The target is a dirigent protein from the spikemoss Selaginella moellendorffii. The site combines strands and neighboring loops, with both hydrophobic and polar side chains, and the binder is an antibody Fv.

Target sequence: MVSSASQEPKRPSSVSFYMHDTLQNKTHPWTDTAVEVAGPHHNLTGLGFGKIIVFNDSLTDGPSLASSKVVGKGQGVYIYDHTQAGVAFNALLLFSALIETGEYNGTINFMGADVILAPSRDISVVGGTGDFEMARGIATITTHSIDGDTFIVLFKIKLIYW

Starting design: VH: EVQLVESGGGLVQPGGSLRLSCAASGFTIGDYDMSWVRQAPGKGPEWVANIEDDNGKTHYVDSVKGRFTISRDNAKNSLYLQMNSLRAEDTAVYYCARTHSMLNAFEYWGQGTLVTVSS VL: DIQMTQSPSSLSASVGDRVTVTCRASEFISELLNWYQQKPGKAPKVLIYAASVLRSGVPSRFSGSGSGTDFTLTISSLQPEDFATYYCQQGYSYPWTFGQGTKLEIK

Structure prediction before any mutation:
Amino acid sequence: MVSSASQEPKRPSSVSFYMHDTLQNKTHPWTDTAVEVAGPHHNLTGLGFGKIIVFNDSLTDGPSLASSKVVGKGQGVYIYDHTQAGVAFNALLLFSALIETGEYNGTINFMGADVILAPSRDISVVGGTGDFEMARGIATITTHSIDGDTFIVLFKIKLIYW
Amino acid sequence: EVQLVESGGGLVQPGGSLRLSCAASGFTIGDYDMSWVRQAPGKGPEWVANIEDDNGKTHYVDSVKGRFTISRDNAKNSLYLQMNSLRAEDTAVYYCARTHSMLNAFEYWGQGTLVTVSS
Amino acid sequence: DIQMTQSPSSLSASVGDRVTVTCRASEFISELLNWYQQKPGKAPKVLIYAASVLRSGVPSRFSGSGSGTDFTLTISSLQPEDFATYYCQQGYSYPWTFGQGTKLEIK
């Protein structure tokens, strides 16, 4: 329960959502939520060093985009920045989650190294606005499934506040 | 709906040639990495060749280099494998496959066409 | 070339059993290991991408794990439709290579 003072941000201690990232659907390119804006197109030996991807992904409360409630948008960039083959698709992930659930509204800002193919990886919450004002924390990221050109990624976020 | 249909298999003598075709529907073939994968009777699959979507660059398993040529015709939405100087060890079911460019997985396969190289 | 070795070559199990298949790469392949199911007379179909990520629509009783050189496919509660041959395949470096297969027979 948010404080009875009634004008403060709700500041929930945890949030979770599924992010739907679609890249390179050349048959239906209007379904892409992510676009490569720089770097090599083809992935050499599992590396993508130098690629910069800008995205605007739907956030949902379940893994199916078609049957789940949209709870916001994830907007930002990932930059493939590691050359070692053992960390293929390692990227700096920098984005904001715009959360609009009706219960709480605001943004959560993320930054960190995303080892995309690892089963589980953590990135930092570096800020927030609205109901997430002054947020800090950890987002644990797992790749839930792959549906054609779409990666369905679960975020479980533990929040603390300044 | 993605479909891949191979044709052109058959019986051929050693040293002979065959051209395999793969008709794609439900997607534009030039927009995706495409591969040929073969499977000899009683054996596991073997990747044979691919053609990349962006630059048309091709790669081959060493045992077929210089003998096989992968190509595509975007106007006909079709993939081809020209097989020359065939050997008994080329006997297999040949599959056309759409290849995931990030994961290098064979996400969609045809039903295959049998190539038998025998005297 | 990277050699993929599967174990066991075959196994028999009953409906409801937990089944585990292993795959070992001769060199480091990160997580770029895909698992396929093949039924008689049919083409293989991919079940798992990148060691652990299920293809959409694959039942949750299938799971994969591993990184580097050692990988595992698990079926937590075997169903009659799961009898098939299972293959691993590395997508890390050319030539992309498959394991020799594991034939799963239902008792």
């Amino acid at each position: 329960m948010v404080s009875s003072a009634s004008q403060e941000p709700k500041r929930p201690s945890s949030v979770s959502f599924y992010m739907h990232d679609t890249l390179q659907n050349k048959t239906h390119p209007w379904t892409d939520t992510a676009v490569e804006v720089a770097g090599p197109h083809h992935n050499l030996t599992g590396l993508g060093f130098g690629k910069i991807i800008v995205f605007n992904d739907s956030l949902t409360d379940g893994p199916s985009l078609a049957s789940s409630k949209v709870v916001g948008k994830g907007q930002g960039v990932y930059i493939y920045d590691h050359t070692q083959a053992g960390v293929a698709f390692n990227a700096l992930l920098l984005f904001s989650a715009l959360i609009e659930t009706g219960e709480y509204n605001g943004t959560i800002n993320f930054m960190g190294a995303d080892v995309i193919l690892a089963p589980s990886r953590d990135i930092s919450v570096v800020g927030g606005t609205g109901d997430f004002e002054m947020a800090r924390g950890i987002a644990t990221i797992t790749t839930h499934s792959i549906d054609g050109d779409t990666f369905i990624v679960l975020f479980k976020i533990k929040l603390i506040y300044w | 709906e993605v479909q891949l249909v191979e044709s052109g298999g058959g019986l051929v003598q050693p040293g002979g040639s065959l051209r395999l075709s793969c008709a794609a529907s439900g997607f534009t073939i030039g927009d995706y990495d495409m591969s040929w994968v073969r499977q000899a009777p009683g054996k596991g699959p073997e990747w044979v060749a691919n053609i990349e979507d962006d630059n048309g660059k091709t790669h081959y398993v060493d045992s077929v280099k210089g003998r096989f040529t992968i190509s595509r015709d975007n106007a006909k939405n079709s993939l081809y494998l020209q097989m020359n100087s065939l050997r008994a060890e080329d006997t297999a079911v040949y599959y056309c496959a759409r290849t995931h460019s990030m994961l290098n997985a064979f996400e969609y396969w045809g039903q295959g066409t049998l190539v038998t190289v025998s005297s | 070339d990277i050699q993929m070795t599967q174990s066991p070559s075959s196994l028999s199990a009953s409906v409801g059993d937990r089944v585990t298949v292993t795959c070992r790469a001769s060199e480091f392949i990160s997580e770029l290991l895909n698992w396929y199911q093949q039924k008689p007379g049919k083409a293989p179909k991919v079940l798992i991408y990148a060691a652990s990520v299920l293809r959409s629509g694959v039942p949750s009783r299938f799971s994969g794990s591993g990184s580097g050189t050692d990988f595992t496919l698990t079926i937590s509660s075997l169903q009659p439709e799961d009898f098939a041959t299972y293959y691993c395949q590395q997508g890390y470096s050319y030539p992309w290579t498959f394991g020799q297969g594991t034939k799963l027979e239902i008792k």

All structures and outcomes here are computed, and nothing is measured. The prefixes H: and L: mark the binder's heavy and light chains, each numbered sequentially, and residues without a prefix are the target's. Each round mutates the working design, the best so far, and is compared with it.

## Round 1

Q: Phenylalanine goes in place of H:Asp53, which has no steady target contact, and threonine in place of L:Ser56, which touches Asp147 and shares a backbone hydrogen bond with Ile146. How would you rate these mutations for binding?

A: Harmful, the prediction says, and the starting design stays. The variant cannot be placed reliably on the target, so contacts offer no explanation.

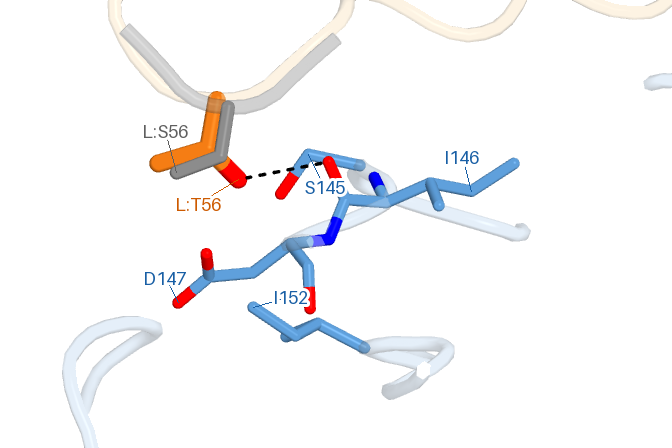
Threonine in place of L:Ser56 near Ile146 and Asp147, with the old side chain gray, the new one orange and target residues blue. Only one of the repeated predictions is pictured each time, with dashes for its possible hydrogen bonds; the text follows the consensus of the predictions, so the two can differ.

## Round 2

Q: Isoleucine replaces L:Leu32, which rests on Leu117, and threonine replaces L:Val53, which lies against Thr143, Ser145 and Ile146. Would this variant lose grip?

A: Yes, its predicted grip loosens greatly, and it is dropped. No dependable bound structure emerges. Threonine swaps one of valine's methyls for a hydroxyl, which may suit the surface around Ile146 poorly.

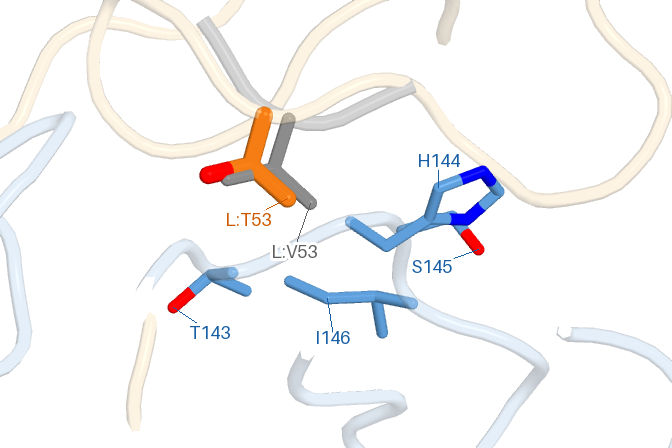
Threonine in place of L:Val53, with target residues Thr143 through Ile146.

## Round 3

Q: Phenylalanine replaces H:Tyr32, which grazes Asn25, Thr27 and Asp149. Glutamate replaces L:Ser30, which touches Gly86 and hydrogen-bonds to its backbone. How would engagement change?

A: Predicted engagement weakens, so neither is kept. The binding position becomes uncertain. Glutamate may be too long to sit so near the target's backbone, though the lost tyrosine hydroxyl could also matter.

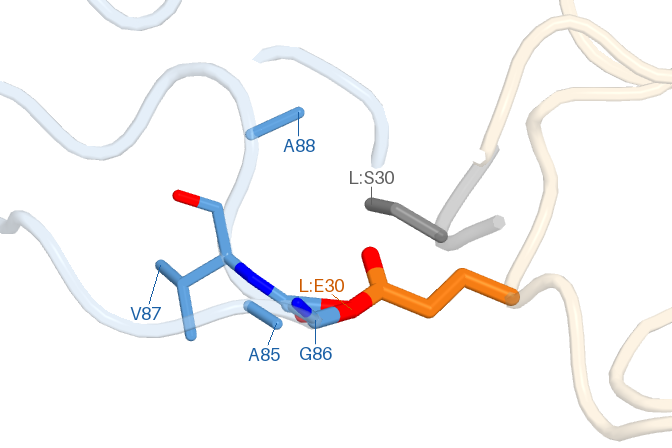
Glutamate in place of L:Ser30, beside the target loop from Ala85 to Ala88.

## Round 4

Q: Tryptophan replaces H:Asp31, which brushes Lys26 and Thr27, and leucine replaces H:Tyr32, at the edge of Asn25, Thr27 and Asp149. Is binding up, down or flat?

A: Far down in the prediction, and the pair is discarded. There is no trustworthy complex to inspect, but two hydrophobic side chains are plausibly a poor match for this polar patch.

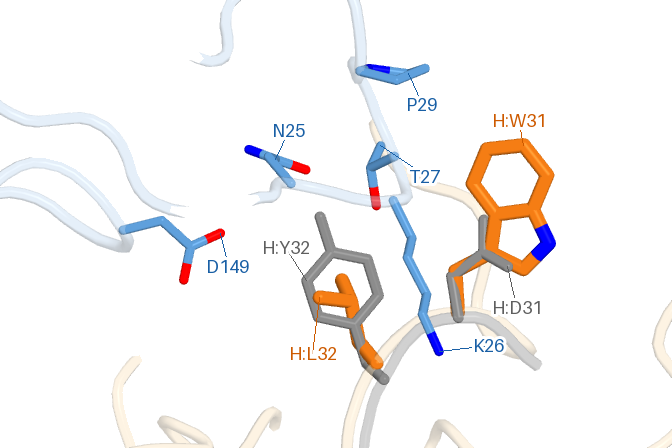
Tryptophan in place of H:Asp31 and leucine in place of H:Tyr32, near Asn25, Lys26, Thr27 and Asp149.

## Round 5

Q: Phenylalanine replaces the framework residue L:Tyr49, which leans on Ile146. Isoleucine replaces L:Val53, which meets Thr143, Ser145 and Ile146. How would you rate this pair?

A: Beneficial to predicted binding, and the variant becomes the working design. Both residues keep the same partners. Removing a hydroxyl and adding a carbon probably give Ile146 a snugger hydrophobic cover, though their separate effects are unknown.

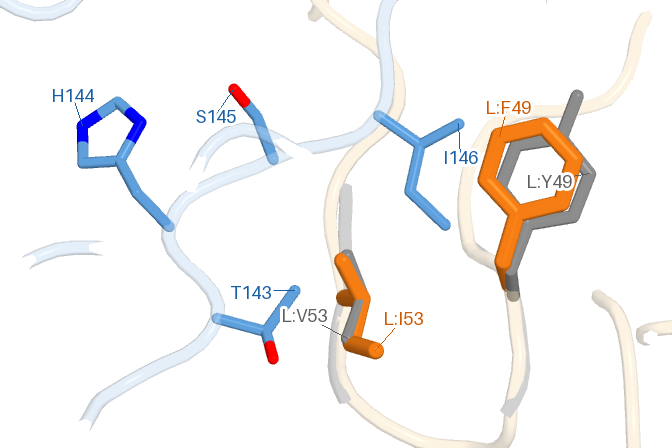
Phenylalanine in place of L:Tyr49 and isoleucine in place of L:Val53, with Thr143 through Ile146.

## Round 6

Q: Histidine replaces H:Tyr108, which just reaches Gly148. Asparagine replaces L:Ser56, the backbone partner of Ile146 and neighbor of Asp147. Would the grip loosen?

A: No, the modelled grip stays about the same, and the working design stands. L:Asn56 preserves serine's contacts and adds a hydrogen bond to Asp147, while H:His108 makes no lasting contact. H:Asp53 also gains a salt bridge to Lys26. Exposed polar bonds compete with water, which may explain the lack of gain.

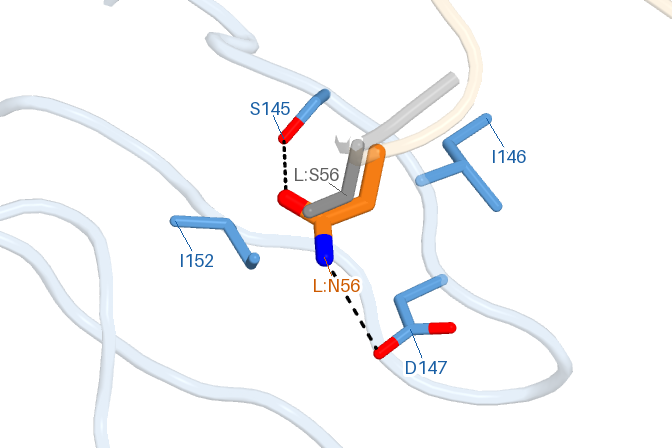
Asparagine in place of L:Ser56, near Ser145, Ile146 and Asp147.

## Round 7

Q: Glutamate replaces H:Asp31, which now touches and hydrogen-bonds to Thr27. Threonine replaces L:Ile53, which covers Thr143, Ser145 and Ile146. What happens to engagement?

A: It weakens sharply in the prediction, and the variant is set aside. Its placement on the target is unresolved. Threonine at L:53 has now accompanied large losses with different partners, suggesting a need for a nonpolar side chain.

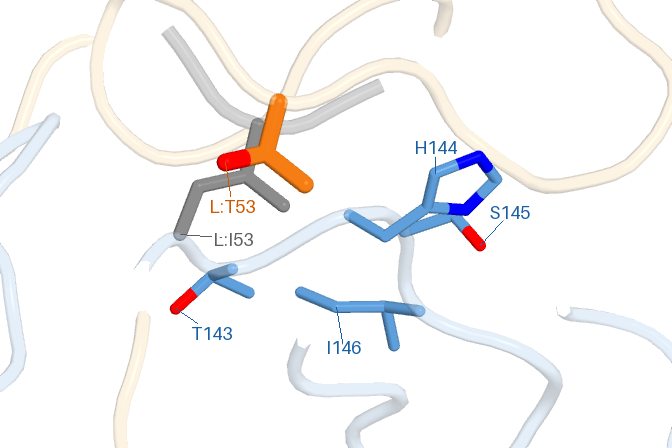
Threonine in place of L:Ile53, facing Thr143 through Ile146.

## Round 8

Q: Glycine replaces H:Asp53, which skims Lys26, and arginine replaces L:Ile53, set against Thr143, Ser145 and Ile146. Up, down or flat?

A: Predicted binding is far down, so the working design is unchanged. No convincing docking is found. A long, charged arginine probably fits badly where isoleucine sits, and glycine may also loosen its heavy-chain loop.

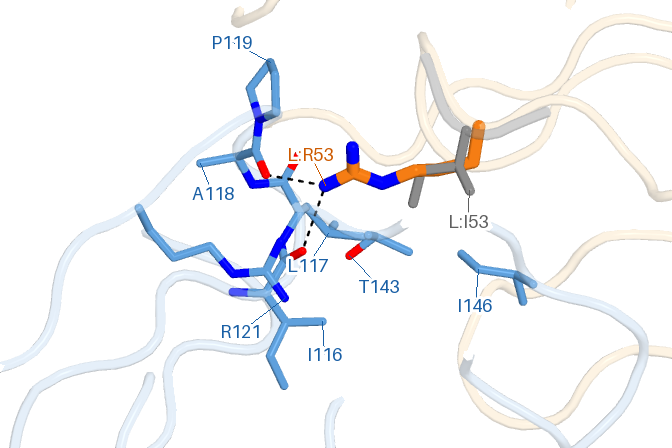
Arginine in place of L:Ile53, with Leu117, Arg121, Thr143 and Ile146 among the target residues drawn.

## Round 9

Q: Tyrosine replaces L:Glu31, which is in marginal contact with Leu117. Proline replaces L:Leu54, whose backbone hydrogen-bonds to that of Ile146. How do these rate?

A: Strongly beneficial to predicted binding, and both are carried forward. L:Tyr31 spreads across Leu117, Ala118 and Pro119, L:Pro54 retains the backbone bond, and H:Ser101 gains a hydrogen bond to Gln24. An aromatic ring likely suits that nonpolar loop better than a carboxylate, while proline may steady the backbone. Either or both could account for the gain.

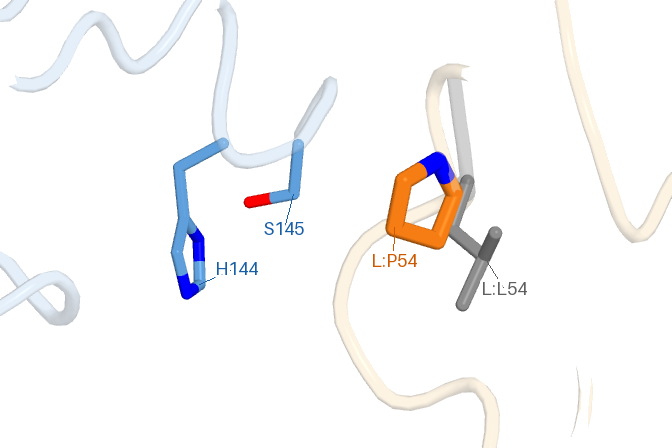
Proline in place of L:Leu54, beside His144 and Ser145.

## Round 10

Q: Threonine replaces H:Asp54, which lightly touches His42, and arginine replaces L:Tyr94, which rests on Leu44. Would this variant lose grip?

A: No, its computed grip is about the same, and it is not adopted. H:Thr54 only brushes Lys26 and His41, L:Arg94 has no consistent partner, and the bond from H:Ser101 to Gln24 disappears. The lost contacts apparently contribute little.

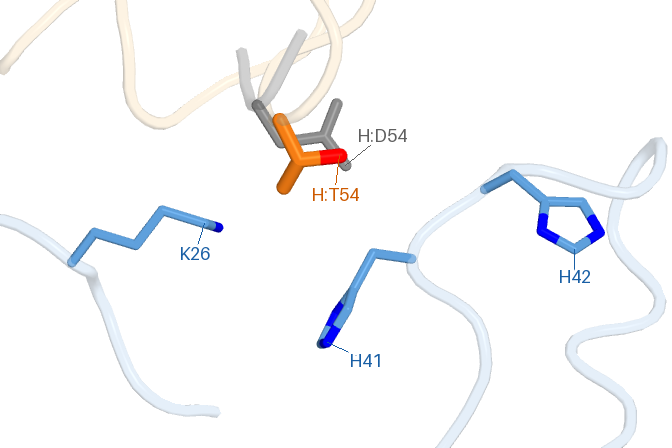
Threonine in place of H:Asp54, near Lys26, His41 and His42.

## Round 11

Q: Aspartate replaces L:Ser30, which now only grazes Val87, and glutamate replaces L:Gly91, which has no regular target contact. How would engagement change?

A: Predicted engagement strengthens, giving a new working design. L:Asp30 sits against Gly86 and hydrogen-bonds to the backbone of Ala88, perhaps because its short side chain suits this loop. L:Glu91 still makes no steady contact, although an indirect effect is possible.

The heavy chain's contacts shift too. H:Asp31 gains a backbone hydrogen bond with Lys26, H:Tyr32 bonds to Thr27, and H:His100 meets Ile146, while H:Tyr32 and H:Arg98 let go of Asp149.

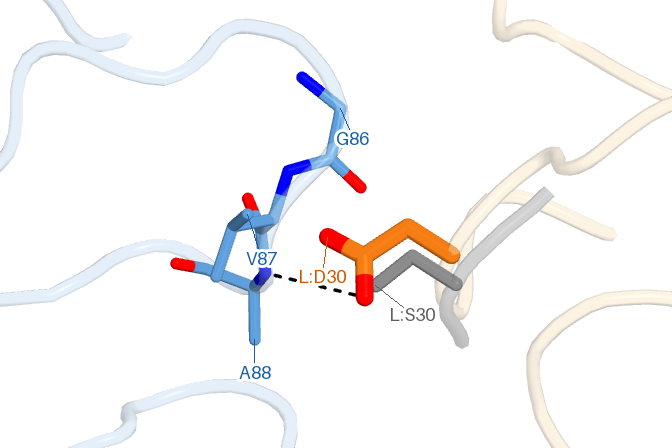
Aspartate in place of L:Ser30, with Gly86, Val87 and Ala88.

## Round 12

Q: Asparagine replaces H:His100, which touches Ile146 and hydrogen-bonds to the Gly148 backbone. Asparagine also replaces L:Pro54, which lies on His144 and Ser145 and bonds to the Ile146 backbone. Up, down or flat?

A: Down, as predicted, and neither is retained. Both hydrogen bonds survive, but both positions lose their packing, a likely cause of the decline. H:Phe27 gains contact with Thr27, while the links from H:Asp31 to Lys26, H:Tyr32 to Thr27 and H:Met102 to Gln24 are lost.

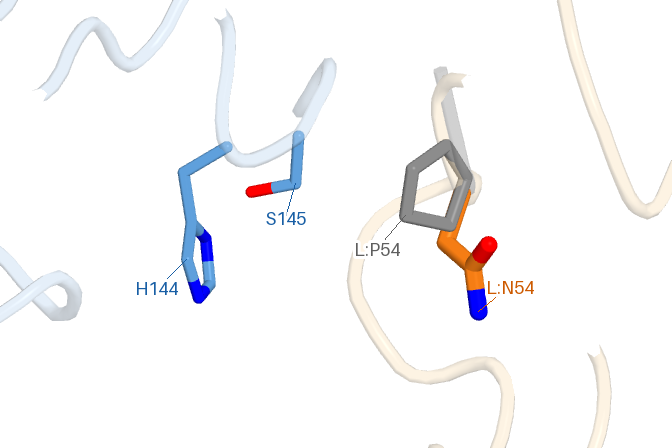
Asparagine in place of L:Pro54, next to His144 and Ser145.

## Round 13

Q: Glutamate replaces H:Asp53, now salt-bridged to Lys26, and asparagine replaces L:Tyr31, which covers Leu117, Ala118 and Pro119. What is your rating?

A: Harmful to predicted binding, so the working design holds. H:Glu53 hardly reaches Lys26, and L:Asn31 trades broad packing for a hydrogen bond to the Leu117 backbone. The links from H:Tyr32 to Thr27, H:Met102 to Gln24 and L:Asp30 to Ala88 also vanish. Losing the ring and the salt bridge may both hurt.

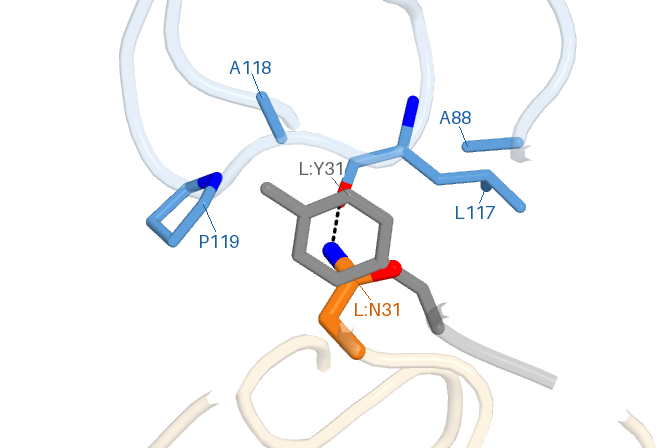
Asparagine in place of L:Tyr31, near Ala88, Leu117, Ala118 and Pro119.

## Round 14

Q: Histidine replaces H:Tyr32, hydrogen-bonded to Thr27. Isoleucine replaces H:His100, which contacts Ile146 and bonds to the Gly148 backbone. Would the grip loosen?

A: No, the expected grip is about the same, and the working design stays. H:His32 only skirts Thr27 and Asp149, and H:Ile100 keeps the Ile146 packing without the hydrogen bond. New contacts from H:Ser101 to Asp149 and H:Leu103 to Phe151 may offset these losses and those at Lys26 and Gln24.

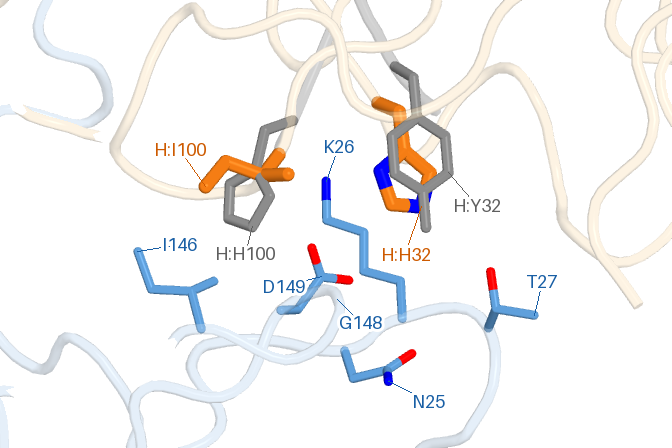
Histidine in place of H:Tyr32 and isoleucine in place of H:His100, with Thr27, Ile146, Gly148 and Asp149.

## The resulting design

The best design is that of round 11, with a confidently modelled interface and far better predicted binding than the start. Its mutations, all in the light chain, are L:Asp30, L:Tyr31, L:Phe49, L:Ile53, L:Pro54 and L:Glu91.

Final design: VH: EVQLVESGGGLVQPGGSLRLSCAASGFTIGDYDMSWVRQAPGKGPEWVANIEDDNGKTHYVDSVKGRFTISRDNAKNSLYLQMNSLRAEDTAVYYCARTHSMLNAFEYWGQGTLVTVSS VL: DIQMTQSPSSLSASVGDRVTVTCRASEFIDYLLNWYQQKPGKAPKVLIFAASIPRSGVPSRFSGSGSGTDFTLTISSLQPEDFATYYCQQEYSYPWTFGQGTKLEIK

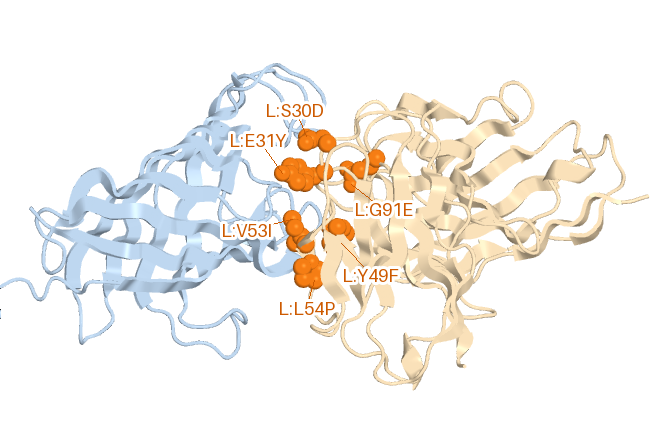
The whole final complex, with the target pale blue, the binder pale orange and side chains that differ from the start as orange spheres.

## What the target wants

Because mutations come in pairs, preferences at single positions are inferences. The predictions favor hydrophobic cover around Ile146, from L:Phe49, L:Ile53 and a packing side chain such as histidine or isoleucine at H:100. Alongside, L:Pro54 and L:Ser56 hydrogen-bond to the Ile146 backbone. They also favor an aromatic L:31 over Leu117 through Pro119, and a short polar L:30, preferably aspartate, beside Gly86 and Ala88.

On the heavy chain, they favor keeping polar partners for Lys26 and Thr27 at H:31, H:32 and H:53. H:Met102 and H:Leu103, never varied, supply hydrophobic contact with Leu23, Phe151 and Phe89.

The predictions argue against polar or charged residues at L:53, hydrophobic replacements at H:31 and H:32, glutamate at L:30, H:31 or H:53, and giving up packing to keep or gain a hydrogen bond.